# Side-chain recognition in a nanobody designed against profilin

The target was profilin, an actin-binding protein, from Caulochytrium protostelioides, and the binder was a 114-residue nanobody.

Target sequence: MNDLLNEGLLATKNIRHAAIVRRKDGAVKVMSPGNPFASKDFKMIEETFALADKTTPPTCGEPGFRFNDSKYTLVRCDDESIYAKNGKAGVVVTKTPQFYVAATYTTSMHASIAVEAVEKLSDYLRTKAAKSGS

Starting nanobody: QVQLQESGGGLVQAGGSLRLSCAASGSIDPRGDRGWYRQAPGKQREFVAISLRRGTKYAGSVKGRFTISRDNAKNTVYLQMNSLEPEDTAVYYCNVQAYFDTYWGQGTQVTVSA

Structure prediction before any mutation:
């Protein structure tokens, strides 16, 4: 779990903070040093995904996305991903069967590289969950 | 930077079919939503169809007659429109979500004559 976060996310140099969080209970399995991730962030993730399927076409709701003590504008929310931005900074959260993968990037980082890294790690976790009989 | 090129609109008789295409140029996120919206004269733009990461959704007025599909290798989204009715007459717009951005096409006219 720690190697996945370090090699898959932090090594890209395009992610400021990252966390892998168990969906069942919000337990942080691993996170970047100094990550301010807290239970309110887990709750915000859960509430945002819960709203994603309530409309046609889907929307993520109106109040924005508060994460790591910052406020972001939701750009995308489907049943597997949340993308939110504040200027040149942003948040990517993905949902897998067992985990959320959450990462932030800042102004000097490339948003598309951050997205690709988080989504690639999540696809790996989905494959691993499928092989274990889910 | 994503640029959208819509095609396939035109004039068709009621009961006929058209296939709209929307090709995106540039680097595009294959996971993003692709959609079709339409606007008839004097009306607000309305949702027609959307291809999500998982699955599709349709407006009730087109369900069973229209089919959205996508080819991520070609960065193209399609709308197959069958059993066309005069009420389907509108400018059809594609909508593409990629990473943190949303893009709209310029629109293509579909006219269905009785």
């Amino acid at each position: 779990m720690n190697d996945l976060l370090n090699e898959g996310l932090l090594a890209t140099k395009n992610i400021r903070h990252a966390a892998i969080v168990r969906r069942k209970d919000g337990a942080v399995k691993v996170m970047s040093p100094g990550n301010p991730f807290a239970s309110k962030d887990f709750k915000m993730i859960e509430e945002t995904f819960a709203l994603a399927d309530k409309t046609t076409p889907p929307t993520c709701g109106e109040p924005g996305f508060r994460f790591n003590d910052s406020k972001y504008t939701l750009v995308r929310c489907d049943d597997e991903s949340i993308y939110a931005k504040n200027g040149k900074a942003g948040v990517v959260v993905t949902k897998t069967p067992q985990f959320y993968v959450a990462a932030t990037y800042t102004t000097s980082m490339h948003a598309s590289i951050a997205v690709e890294a988080v989504e690639k790690l999540s696809d790996y976790l989905r494959t691993k969950a499928a092989k274990s009989g889910s | 930077q994503v640029q959208l090129q819509e095609s396939g609109g035109g004039l068709v008789q009621a009961g006929g079919s058209l296939r709209l295409s929307c090709a995106a140029s540039g680097s595009i996120d294959p996971r993003g939503d692709r959609g079709w919206y339409r606007q008839a004269p004097g009306k607000q733009r309305e949702f027609v169809a959307i291809s999500l990461r998982r699955g599709t959704k349709y407006a009730g007025s087109v369900k069973g007659r229209f089919t959205i599909s996508r080819d991520n290798a070609k960065n193209t989204v399609y709308l197959q429109m069958n059993s066309l009715e005069p009420e389907d007459t509108a400018v059809y717009y594609c909508n593409v979500q990629a990473y943190f951005d949303t893009y709209w096409g310029q629109g293509t006219q579909v006219t269905v004559s009785a």

Residues are numbered sequentially along each chain, not by an antibody convention. All structures and binding outcomes were computed, and none was checked by experiment.

In the starting model, CDR3 lay across profilin's strands and a neighboring helix, with the binder's F100 among target V75, Y83, A84, K85, V92, Y105, A111 and V115. In CDR1, D29 and R31 formed salt bridges with target R76 and E116, while CDR2 presented R53 and R54 to an acidic patch around target E80. Framework residue F47 rested on target T56 and P57. Each variant was built on, and compared with, the best design so far, called the parent.

## R31->A/L52->V

The R31->A/L52->V variant ranked worse than the starting design. Alanine kept the backbone hydrogen bond to target R76 but gave up the salt bridge to target E116. The shorter valine lost leucine's contact with target P58 and only grazed the acidic loop at D78 to E80. Either truncation could have been responsible, and neither was kept.

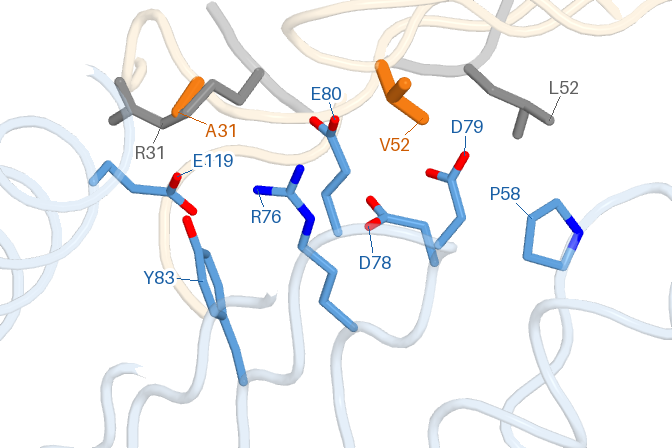
R31->A/L52->V near target P58, R76, E80 and E119, with old side chains in gray, new ones in orange and target residues in blue. The close-ups each come from a single predicted structure, whose polar contacts are dashed; a bond that most other predictions lack is treated as absent in the text.

## R31->T/Y99->I

With R31->T/Y99->I, the nanobody was far less likely to bind, by the model. The parent's Y99 had lain against target S112, V115 and E116, hydrogen-bonding to the glutamate that R31 also engaged. Removing both partners may have loosened the hold on this helix, but the variant could not be placed reliably, so its contacts were unknown. The parent stayed.

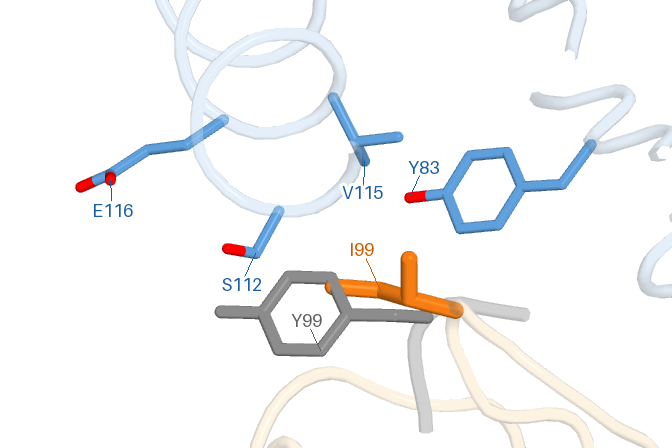
Y99->I beside target S112, V115 and E116.

## R31->Q/D33->P

The predicted effect of R31->Q/D33->P was positive. Glutamine made no lasting contact in place of arginine's, while proline packed against target R76 and removed an aspartate that had been close to target D78. Both old side chains had sat near like charges, R31 beside target R76, so relief of repulsion plausibly outweighed the lost salt bridge. This variant became the parent.

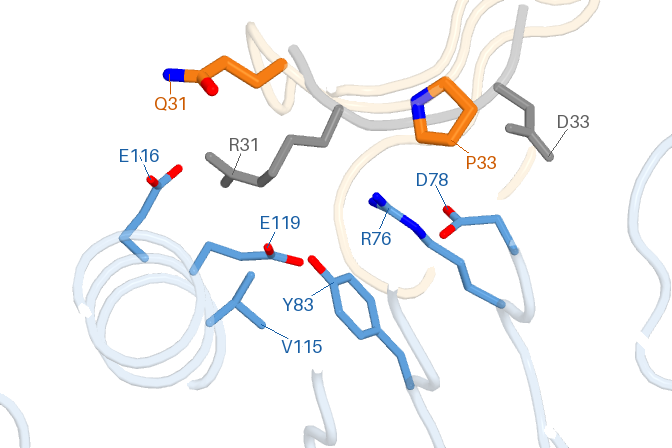
R31->Q/D33->P near target R76, D78, E116 and E119.

## Q97->L/T102->Y

Q97->L/T102->Y was expected to give a stronger binder. Glutamine had merely brushed the target, whereas leucine packed against profilin's R76 and Y83. Tyrosine, replacing a threonine with no steady partner, lay on target P58 and V75 and hydrogen-bonded to the V75 backbone. The binder's Y37 also gained a hydrogen bond to the backbone of target P57. Fuller coverage of this largely nonpolar surface probably helped, and both substitutions were carried forward.

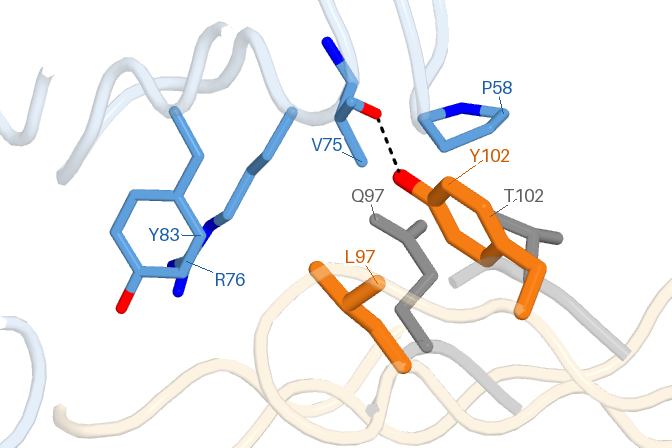
Q97->L/T102->Y with target P58, V75, R76 and Y83.

## P33->N/R54->Y

The pair P33->N/R54->Y was computed to be unfavorable. Asparagine exchanged proline's packing for hydrogen bonds to target R76 and D78. Tyrosine turned a salt bridge with target D123 into a hydrogen bond, added packing on target E80 and removed a positive charge beside target R126. These reasonable-looking contacts did not explain the decline, although losing proline's rigidity may have mattered. The pair was dropped.

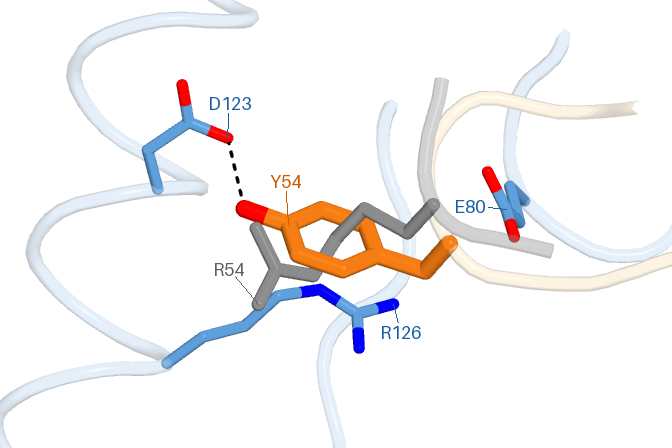
R54->Y among target E80, D123 and R126.

## L52->E/F100->V

L52->E/F100->V ranked far below the parent and was discarded. Leucine had packed against target D78 and E80, but glutamate, bringing a negative charge to an acidic loop, hardly met D78. Valine at 100 still reached target Y83, K85 and A111 but lost V75, A84, Y105 and V115. Repulsion and an underfilled pocket were both possible causes.

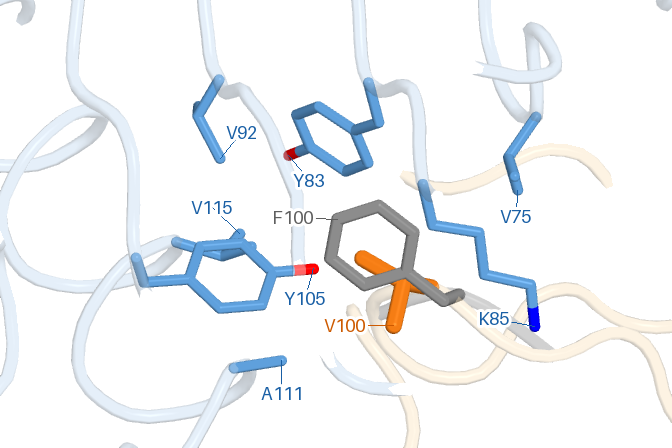
F100->V amid target V75, Y83, K85, Y105, A111 and V115.

## L52->A/Y102->R

L52->A/Y102->R left the ranking essentially unchanged. Alanine still touched target E80, though no longer D78. Arginine preserved tyrosine's contact with target P58 and its hydrogen bond to the V75 backbone, losing only the packing on V75. New salt bridges from the binder's R53 and R54, to target E116 and E80, may have offset the losses. The parent was retained.

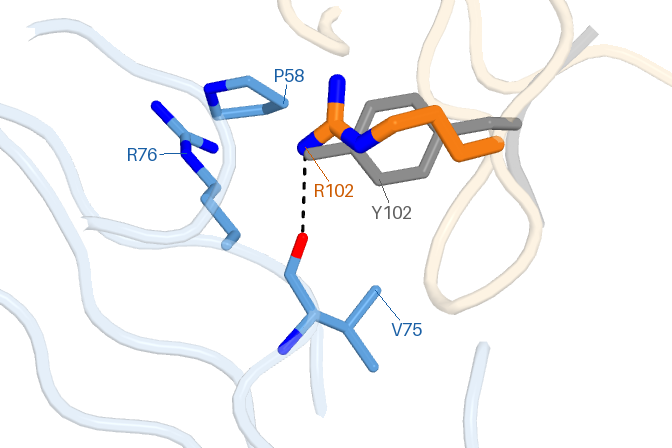
Y102->R next to target P58, V75 and R76.

## R54->S/G55->F

The model made R54->S/G55->F much less likely to bind. Serine kept the backbone hydrogen bond to target E80 but no longer reached target D123 or R126. Phenylalanine packed on target D79 and E80 at the expense of glycine's backbone hydrogen bond to E80. A long side chain at 54, a compact turn at 55, or both may have mattered. Neither substitution was adopted.

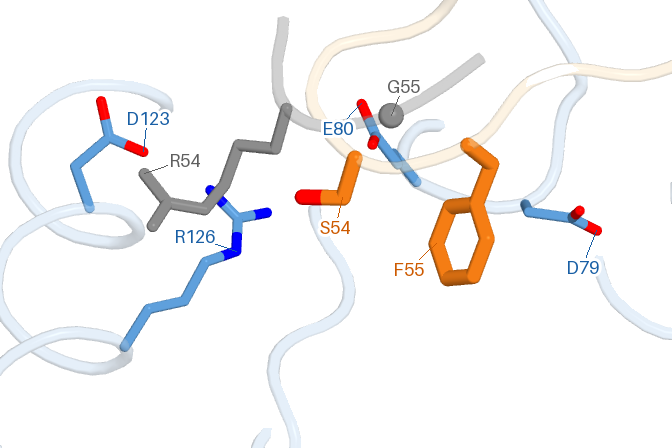
R54->S/G55->F near target D79, E80, D123 and R126.

## Y99->F/F100->L

Y99->F/F100->L had a strongly negative predicted effect. Without its hydroxyl, residue 99 stayed on target S112 and V115 but lost E116. Leucine at 100 no longer reached target V75, A111 or V115. Farther away, the binder's R53 and G55 lost their backbone hydrogen bonds to target E80, suggesting that these conservative changes had shifted the fit as a whole. The parent stood.

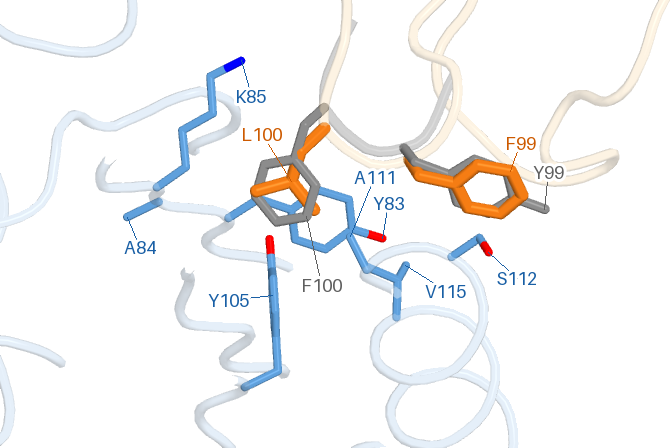
Y99->F/F100->L with target Y83, K85, Y105, S112 and V115.

## Q31->F/R54->Y

Q31->F/R54->Y ranked better and became the new parent. Where glutamine had made no steady contact, phenylalanine lay along target E116, E119 and K120 and restored the backbone hydrogen bond to target R76. Charged side chains have nonpolar stems on which a ring can rest. Y54 again packed on target E80 and R126 and hydrogen-bonded to D123. Because the same tyrosine had accompanied a decline with P33->N, its own contribution remained uncertain.

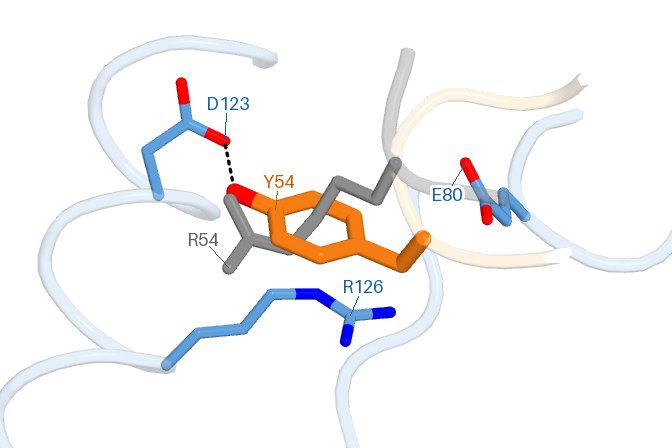
R54->Y with target E80, D123 and R126.

## L52->K/L97->Y

A much weaker binder was expected from L52->K/L97->Y. Lysine formed a salt bridge with target D79 but lost leucine's packing on D78 and D79. Tyrosine at 97 kept target R76 and lost Y83, perhaps because the ring fitted poorly. The binder's G55 also lost its hydrogen bond to target E80. Charge complementarity did not rescue the pair, which was set aside.

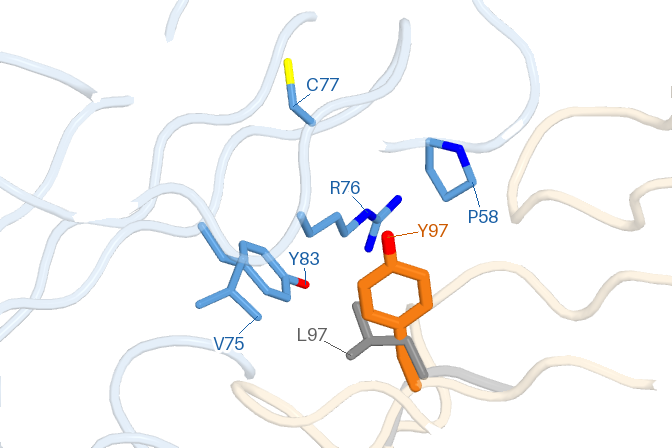
L97->Y near target V75, R76 and Y83.

## R53->H/F100->V

The computed effect of R53->H/F100->V was about neutral, so the parent stayed. Histidine kept the backbone hydrogen bond to target E80 and replaced the salt bridges to E119 and D123 with a hydrogen bond to D123. Valine retained only target K85 and A111, and the binder's Y99 lost target E116. The contacts did not explain this tolerance. It cast suspicion on L52->E in the earlier F100->V variant, although the parents differed.

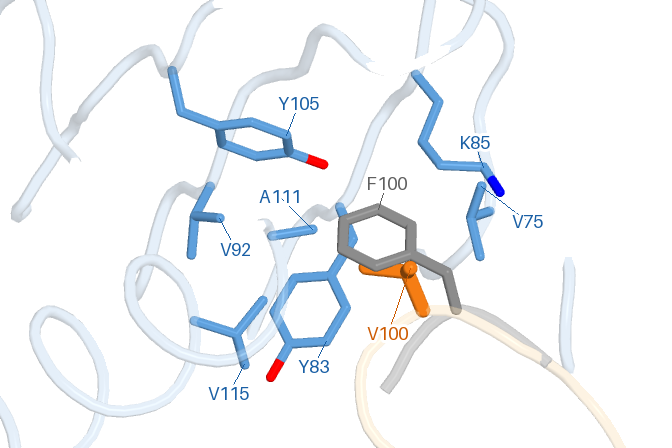
F100->V with target V75, Y83, K85, Y105, A111 and V115.

## I50->M/Y54->W

I50->M/Y54->W ranked about level with the parent and was not kept. Methionine rested on target P57 as isoleucine had. Tryptophan reproduced tyrosine's contacts with target E80 and R126 and its hydrogen bond to D123, adding some packing on that aspartate. Both sites apparently accepted similar chemistry in a different shape.

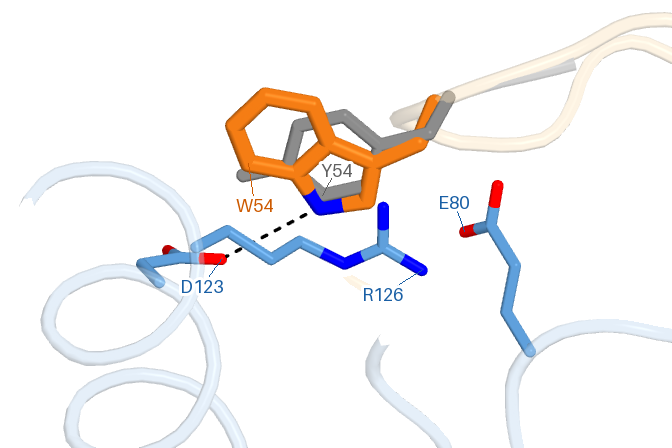
Y54->W beside target E80, D123 and R126.

## F31->V/L52->V

F31->V/L52->V was computed to be highly unfavorable. Valine at 31 touched only target E119, losing E116, K120 and the backbone hydrogen bond to R76. Valine at 52 kept target D78 and E80 but not D79. The contact loss was greater at 31, yet L52->V had now appeared in two poorer variants and could have shared the blame. The parent was unchanged.

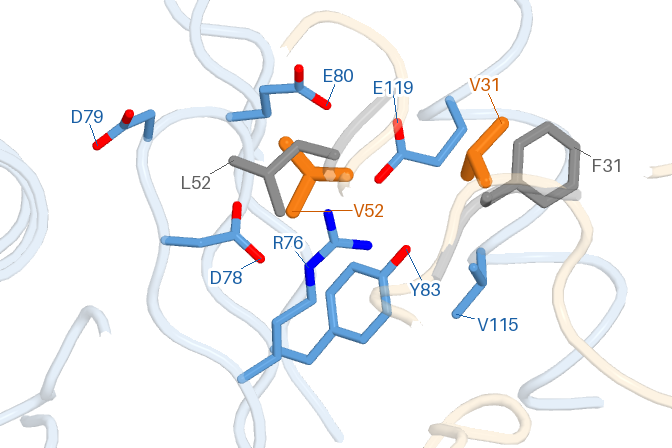
F31->V/L52->V near target R76, D78, D79, E80 and E119.

## G55->S/L97->V

By the model, G55->S/L97->V was less likely to bind. Serine preserved glycine's backbone hydrogen bond to target E80 and added another. Valine, however, reached target R76 but not Y83, and the binder's F100 lost target V75. As with tyrosine at 97, losing Y83 accompanied a decline, suggesting that leucine's shape suited this site. The variant was dropped.

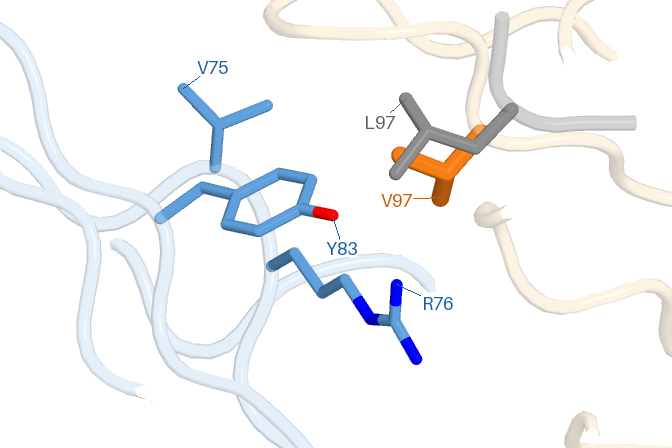
L97->V with target V75, R76 and Y83.

## I50->L/R53->P

I50->L/R53->P made no appreciable difference to the prediction and was not adopted. Leucine maintained the contact with target P57. Proline only skimmed target R76 and E80, giving up the backbone hydrogen bond to E80 and the salt bridges to E119 and D123. Together with the histidine variant, this suggested that those salt bridges contributed little on balance.

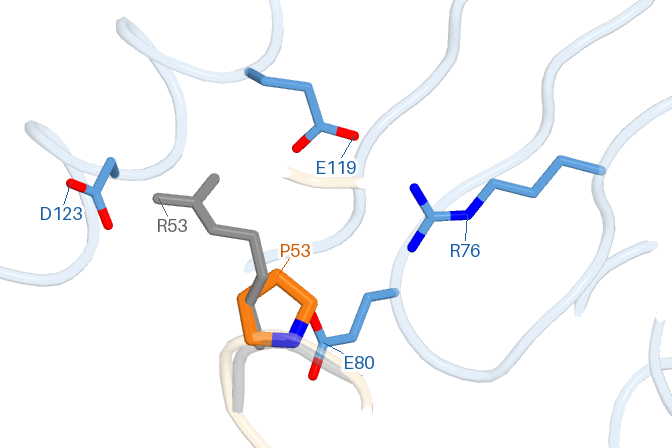
R53->P near target R76, E80, E119 and D123.

## What this profilin wants from a binder

The best design was the parent established by Q31->F/R54->Y. It differed from the start by R31->F/D33->P/R54->Y/Q97->L/T102->Y, ranked far better and had a confidently predicted interface.

Final nanobody: QVQLQESGGGLVQAGGSLRLSCAASGSIDPFGPRGWYRQAPGKQREFVAISLRYGTKYAGSVKGRFTISRDNAKNTVYLQMNSLEPEDTAVYYCNVLAYFDYYWGQGTQVTVSA

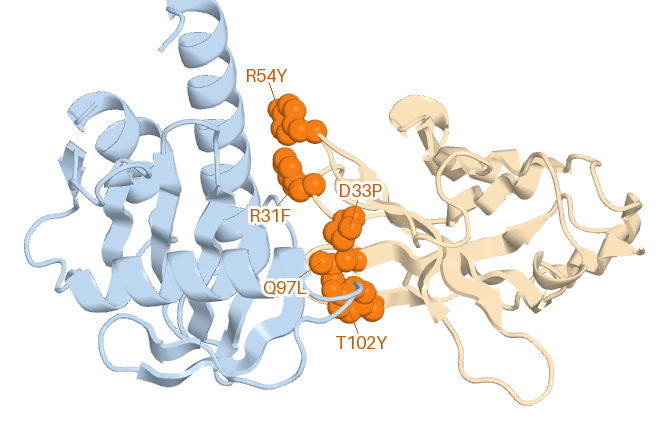
The whole final complex, with profilin in pale blue, the nanobody in pale orange and side chains that differ from the start as orange spheres.

The predictions favored broad packing over additional charge pairs, though paired substitutions left individual contributions uncertain. In CDR1, they favored an aromatic ring at 31 along target E116, E119 and K120, and proline at 33 against target R76. In CDR3, they favored leucine at 97 to span target R76 and Y83, tyrosine at 99 on the target helix, and a long side chain at 102 reaching target P58 and the V75 backbone. Phenylalanine at 100 filled its nonpolar pocket most fully, although valine was tolerated in one pairing.

In CDR2, the predictions favored a hydrogen-bonding aromatic at 54, between target E80 and R126, and glycine at 55. Position 50 accepted different aliphatic side chains, and 53 did not need its charge. Position 52 did best with leucine, and alanine was tolerated. The combinations to avoid, by the model, included those with a charge or valine at 52, a small side chain at 31, or a residue at 97 that failed to reach target Y83.